Biochemist: This site on an acyl carrier protein from Actinomycetes mixes exposed hydrophobic side chains with many carboxylates. How does a binder cover the greasy parts without leaving polar groups stripped of water and unpaired? Our candidate is a 94-residue minibinder.

The target sequence is: MDQAFVDTLRPHLRYLTPEQELRPEDRLRDLGLNSMQAIDLVFDLEDNCGVTLPDDQLTDANFETAGSLWAAVESARSASLQDAR

The starting binder is: SRVEELYKKLNPEQRKAFRHWALFFRFQVDWFRNNPDVSRSEFIENMVEIFKGTKMEDEVKKLVKKVKDKDELIEILLNNFEGWQEEYIEELLQ

Here is the predicted structure of the unmutated complex.
């Protein structure tokens, strides 16, 4: 997971302390991400990481862990680069 | 579709507002469907907030109070969503 993604995600995780490492297996809801923050996070990812997640990728499953969300971001970033050629 | 035709009339700022609103709706429904820890009252509060200020607000408030069954509520919300998208875009275009 790259640093821009982690820096964008961390403010939305109320229960993640500054001392804790964010890990791919960490469950985002357990770290305090609520459903309203999830959509705000999507727009922060667009602003900070230049990624627009397709509507069909905005699922509960993709927001389960930091790793699953990162995989969705990676997929969208790769698709965007191909379209932007 | 009627939503696609209306969407094409929106400027970029309006398209972002519509997308933001639509994403709130879709994610709330998915989150409620898939998470047993989500209370009905929390879902209802969020759903009402999403429609706050729209012409659909009173309709949604009545619907979420009337339909007690979780699966039935979700189905009715999803079945109405296309029409509510049309109304939302029409309101943006005013």

Structural biologist: Every structure here is a computed model, and every outcome is predicted from those models rather than measured. Each mutant is compared with the working design, the best binder so far.

Biochemist: Would D30R leave the binder holding the target any differently?

Structural biologist: No, essentially no differently, by prediction. The starting design has no reliable pose. In the mutant, R30 on helix 2 hydrogen-bonds to the backbone of target D55 and L58, but that brings no clear advantage, so the start remains the working design.

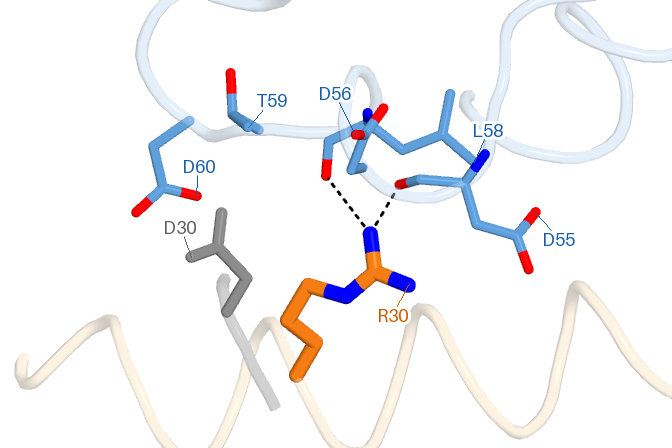
D30R near target D55, L58 and D60, with the old side chain gray, the new one orange and target residues blue. These views use one predicted model apiece and draw its polar contacts as dashes; the discussion ignores those that don't recur across predictions.

Biochemist: In what direction, if any, would H20Y/F27D/N46S move binding?

Structural biologist: Downward, in the models. Positions 20 and 27 lie on helix 2, and 46 on helix 3. Another carboxylate may be unwelcome near this acidic site, but neither design docks convincingly, and no single edit can be blamed.

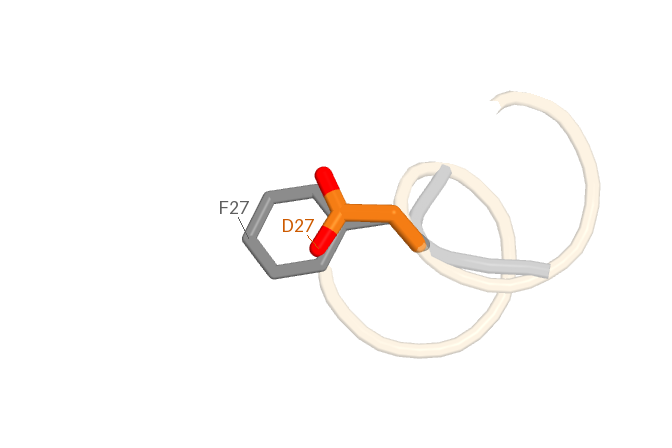
F27D, with the old binder laid onto the new pose and no target residue close enough to draw.

Biochemist: Does K16M/F27L/N35R reduce affinity?

Structural biologist: Yes, predicted affinity seems to decrease. Helix 2 loses a positive charge and an aromatic ring, while a loop gains arginine. The placement stays uncertain, so contacts cannot explain the drop.

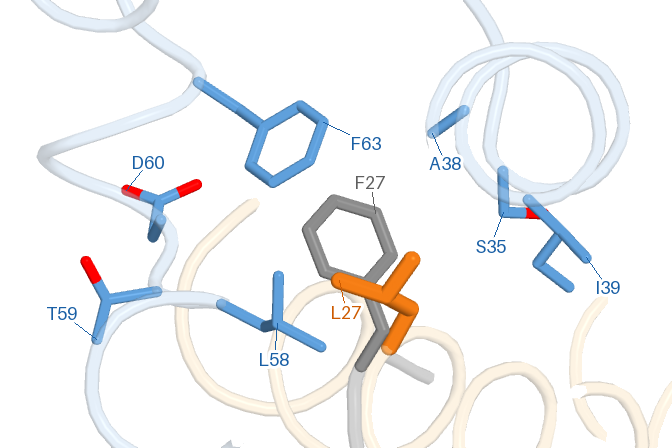
F27L among target A38, I39, L58 and F63.

Biochemist: How does H20V compare with the working design?

Structural biologist: It probably matches it. A small hydrophobic branch replaces the imidazole on helix 2, and the model still finds no settled pose. The edit is left behind.

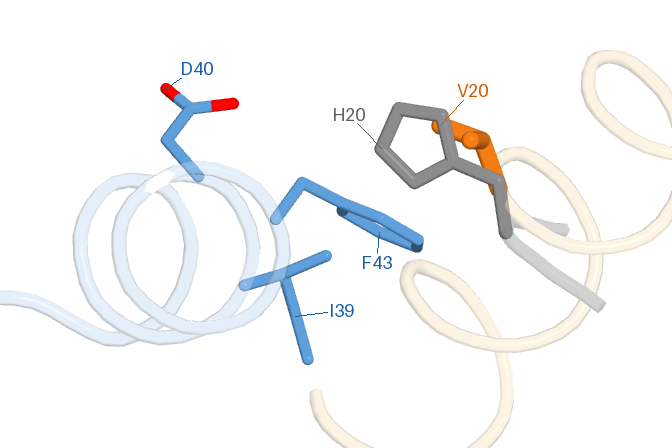
H20V beside target I39, D40 and F43.

Biochemist: Consider R19L/L23V/N35S. Does it raise, lower or preserve binding?

Structural biologist: It lowers predicted binding. Helix 2 gives up a cation and some hydrophobic reach, and the loop residue shrinks. Without a trustworthy pose, I cannot say which matters.

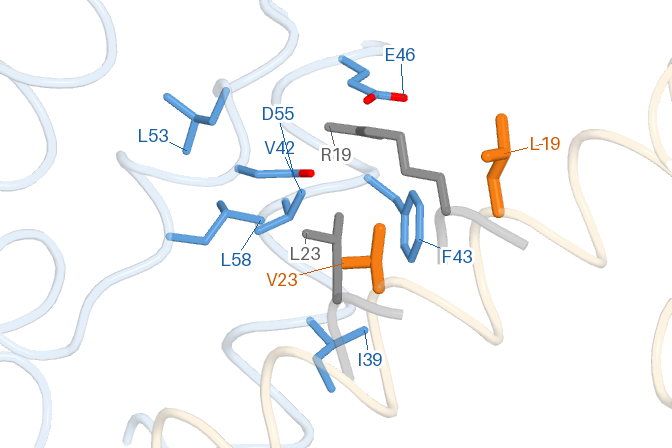
L23V and R19L near target I39, F43, E46 and L58.

Biochemist: Is F24Q harmful or helpful to the complex?

Structural biologist: Helpful, by a large predicted margin, and this mutant becomes the working design. A defined pose appears, with Q24 on helix 2 lying against target M36 and I39 and hydrogen-bonding to the M36 backbone. Phenylalanine cannot make that bond. I infer that the slimmer glutamine fits here and helps fix the helix in register, since hydrogen bonds are directional.

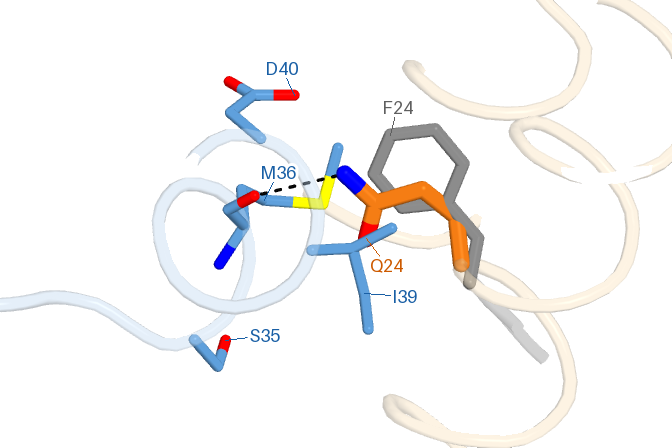
F24Q beside target S35, M36, I39 and D40.

Biochemist: On that background, would K16R change binding?

Structural biologist: Yes, it is predicted to bind more strongly, and the edit stays. Both side chains reach from helix 2 to rest on target F43 and pair with target D47. Binder R26 actually loses its salt bridge to target D55, so the contacts alone don't explain the gain. Perhaps the flat guanidinium suits a neighboring ring and carboxylate better than lysine's ammonium does.

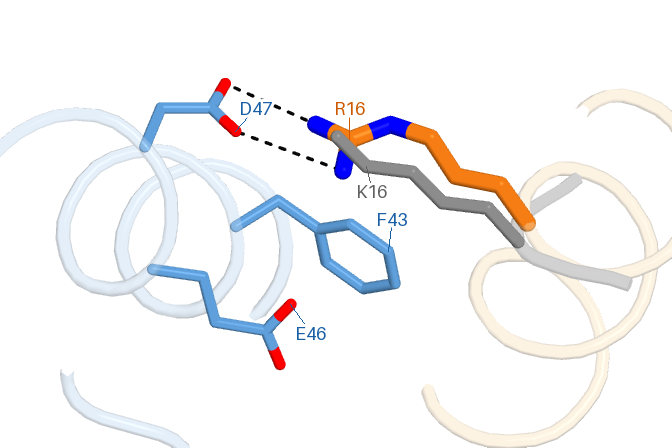
K16R near target F43, E46 and D47.

Biochemist: Which way, if any, would R19Y move binding?

Structural biologist: Sharply downward, by prediction. R19 on helix 2 leans on target F43 and forms a salt bridge with target E46. Tyrosine keeps the ring contact but trades the bridge for a hydrogen bond to target D55. Binder R16 and R26 gain polar contacts, while binder H20 and L23 slip off target I39 and D55, respectively. The lost charge and packing probably outweigh those gains, so R19 remains.

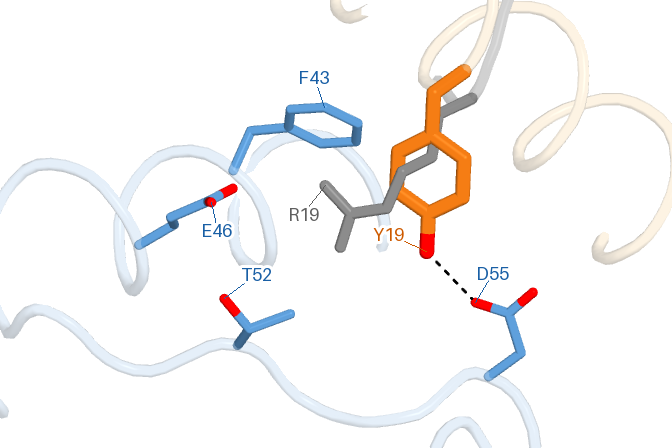
R19Y near target F43, E46, T52 and D55.

Biochemist: Does W31H reduce affinity?

Structural biologist: No, computed affinity seems to increase, and H31 joins the working design. The tryptophan on helix 2 touches target R29, S35 and D60. Histidine lets go of R29, keeps the other two and hydrogen-bonds to D60, while binder N35 loses its own bond to that aspartate. A compact polar ring plausibly suits this polar patch better than a bulky indole.

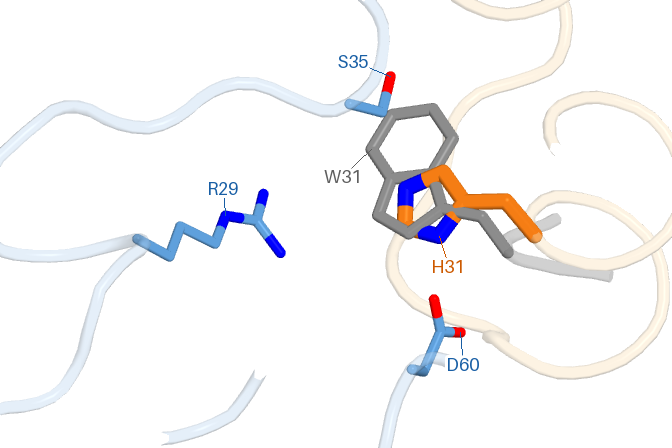
W31H beside target R29, S35 and D60.

Biochemist: How would you evaluate R16H?

Structural biologist: It probably underperforms the working design by a wide margin. Histidine still meets target F43, but it is shorter and mostly neutral, and the salt bridge to target D47 disappears. Binder L23 and H31 also lose some packing, although binder R26 and N35 regain polar contacts. With lysine and arginine both making that bridge, position 16 appears to need a long cation.

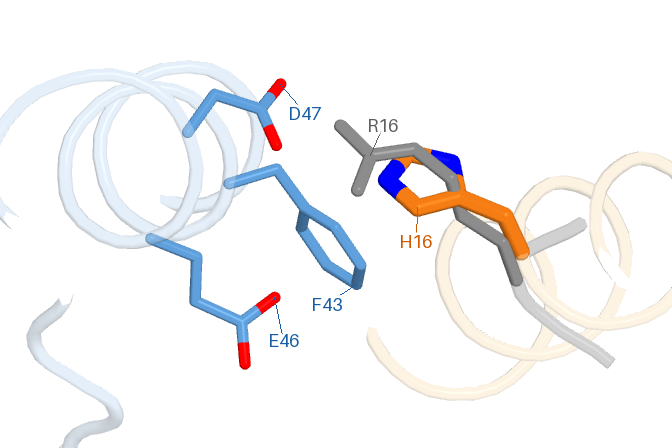
R16H near target F43, E46 and D47.

Biochemist: Take F27M. Does it raise, lower or preserve binding?

Structural biologist: It lowers modelled binding greatly. Binder F27 nestles among target S35, A38, I39, L58, T59 and F63. Methionine retains only A38, I39 and F63, and binder Q28 loses its hydrogen bond to the target S35 backbone. Hydrophobicity alone seems insufficient: the broad, rigid ring spans a pocket that a flexible chain only partly fills. F27 stays.

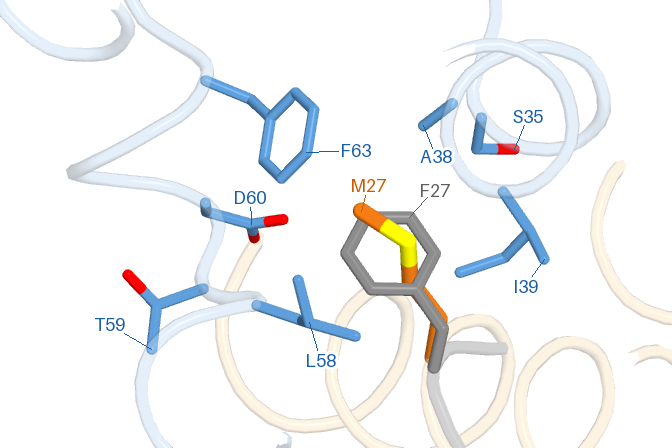
F27M among target S35, A38, I39, L58, T59 and F63.

Biochemist: With H31 now in the binder, is R19Y harmful or helpful?

Structural biologist: Harmful again, the prediction says. Tyrosine contacts target F43 and D55, hydrogen-bonding to the latter, but gives up the bridge to target E46. Binder R16 picks up that glutamate and binder R26 pairs with target D55, yet binder H20 again leaves target I39. Rearranged charge pairs apparently cannot replace R19, so it is kept.

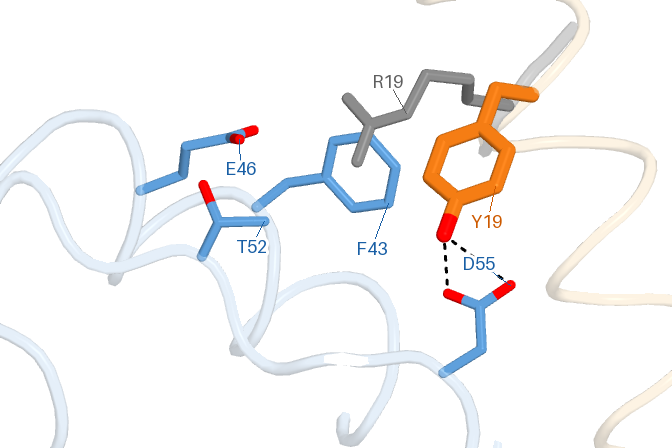
R19Y beside target F43, E46 and D55.

Biochemist: Would N46V make the binder hold on any differently?

Structural biologist: No, predicted binding is essentially unchanged, and N46 stays. From helix 3, asparagine touches target M36 and hydrogen-bonds to target S35. Valine keeps only the packing, and binder L23, Q28 and H31 each shed some contact. That hydrogen bond looks dispensable, or a greasier neighbor for the methionine offsets its loss.

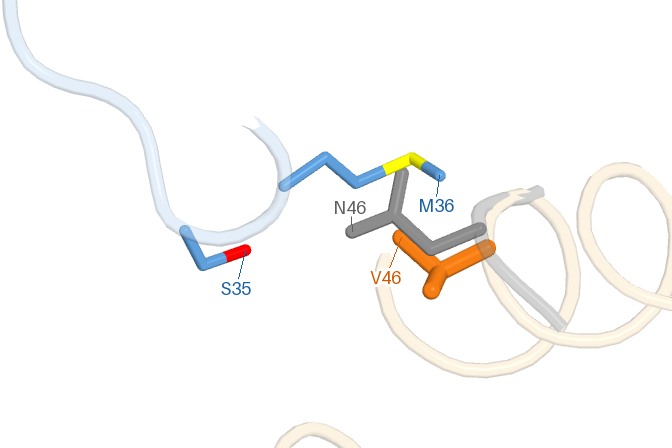
N46V beside target S35 and M36.

Biochemist: Where, if anywhere, would Q24S/N35W/I50Y move binding?

Structural biologist: Far downward in the models, so none is retained. Serine only grazes target I39, losing glutamine's packing and backbone bond at target M36. Binder W35 packs against and hydrogen-bonds to target D60, which asparagine hardly reached, and Y50 on helix 3 meets target M36 as isoleucine did. I suspect serine is too short, though the edits aren't separated.

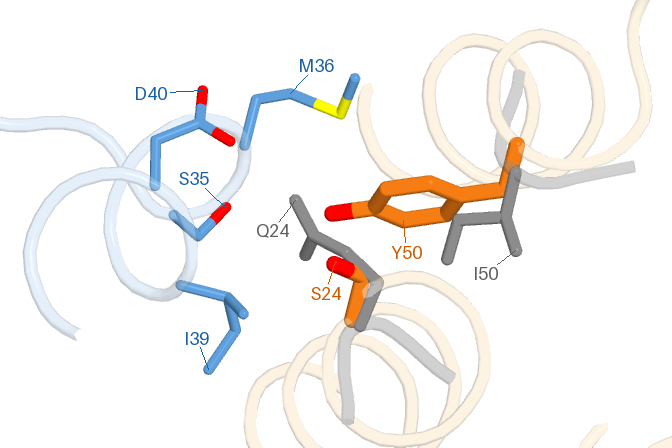
Q24S and I50Y near target S35, M36 and I39.

Biochemist: Does Q28F/H31Y/N46D reduce affinity?

Structural biologist: Yes, expected affinity seems to fall steeply. Binder Q28, on helix 2, and N46 both hydrogen-bond to target S35 and touch target M36, whereas their replacements make no lasting contact. Y31 rests on target R29 instead of S35 and D60, and binder Q24 loses its backbone bond. New bonds from binder D30 and N35 to target D60 apparently cannot repay the broken network. Blame can't be apportioned, and all three edits are dropped.

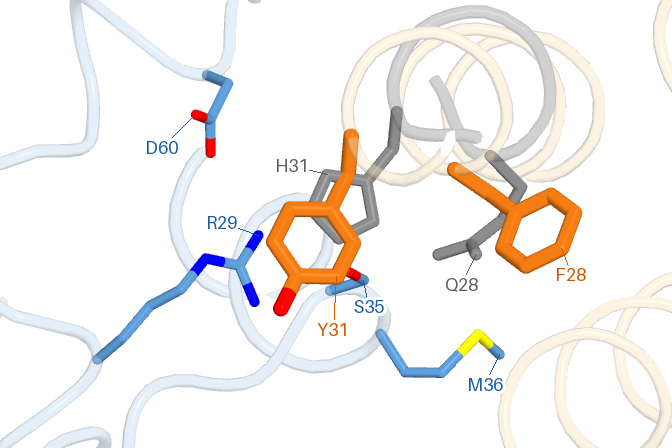
H31Y and Q28F near target R29, S35, M36 and D60.

Biochemist: How does R16K/H20R/N79D fare against the working design?

Structural biologist: It probably matches it, so nothing carries forward. K16 keeps the contacts with target F43 and D47. R20 turns histidine's hydrogen bond with target D40 into a salt bridge, keeping target F43 but leaving I39. Position 79, on helix 5, has no steady contact either way, while binder N46 loses its bond to target S35 and binder I50 leaves target M36. Since the models earlier preferred arginine at 16, gains and losses may cancel.

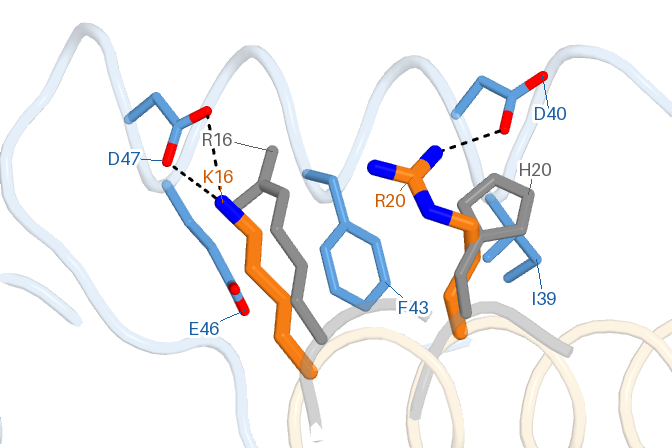
H20R and R16K near target I39, D40, F43 and D47.

Biochemist: Consider H20Y/D30R/I44V. Does it raise, lower or preserve binding?

Structural biologist: It raises predicted binding, and all three edits are kept. Y20 preserves histidine's packing on target I39 and F43 and its hydrogen bond to target D40, and now lies against that aspartate too. Where binder D30 had no stable partner, R30 forms a salt bridge with target D55 and bonds to the backbone of target D55 and L58. Binder R26 also regains its bridge to D55. Position 44, on helix 3, makes no steady contact before or after. Reversing a charge beside an acid looks favorable, but D30R alone was neutral in the starting design and H20Y appeared in a losing mutant, so no edit gets sole credit.

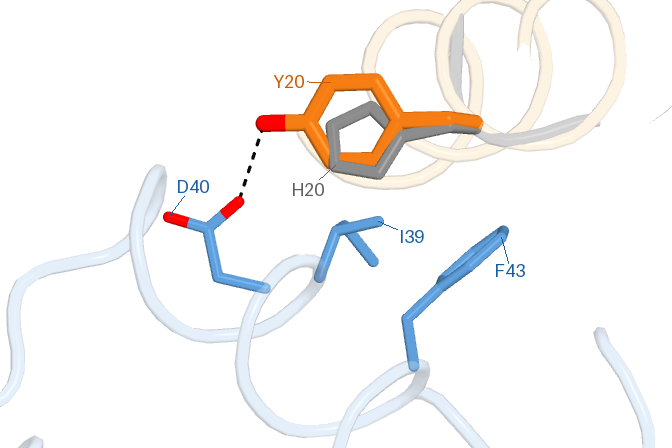
H20Y beside target I39, D40 and F43.

Biochemist: Which design comes out best overall?

Structural biologist: That last mutant, which is K16R/H20Y/F24Q/D30R/W31H/I44V relative to the start. It is predicted to bind far better than the start, with a confidently modelled interface.

Its sequence is: SRVEELYKKLNPEQRRAFRYWALQFRFQVRHFRNNPDVSRSEFVENMVEIFKGTKMEDEVKKLVKKVKDKDELIEILLNNFEGWQEEYIEELLQ

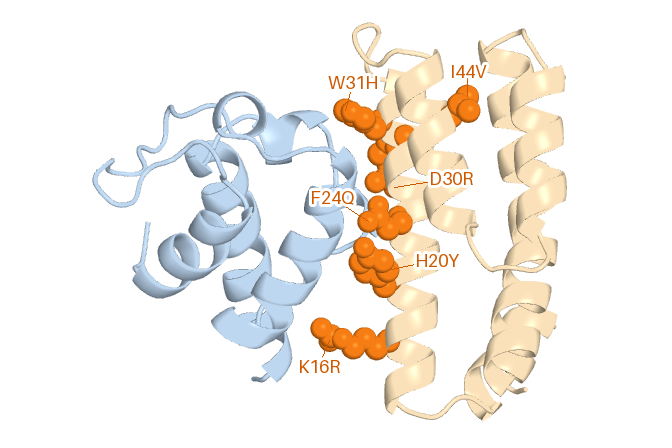
The whole final complex, with the target pale blue, the binder pale orange and side chains that differ from the start as orange spheres.

Biochemist: So what does this target want from a binder?

Structural biologist: The predictions favor an interface carried by helix 2, with a hydrophobic center. Binder F27 supplies an aromatic ring for the pocket around target I39, L58 and F63, while binder L23 and Y20 cover target I39 and F43. Beside these, they favor polar side chains of suitable reach: glutamines at 24 and 28 for the backbone of target M36 and S35, and histidine at 31 for target D60. Helix 3 adds packing on target M36 through binder N46, E49 and I50, with valine tolerated at 46.

Around that center, they favor long cations: binder R16 for target D47, R19 for target E46 and, less certainly, R26 and R30 for target D55. They disfavor trading arginine for histidine at 16 or tyrosine at 19, and giving up the ring at 27. On the weaker evidence of combined edits, they also argue against shortening binder Q24 or putting bulky aromatics or an acid into the polar network around target S35.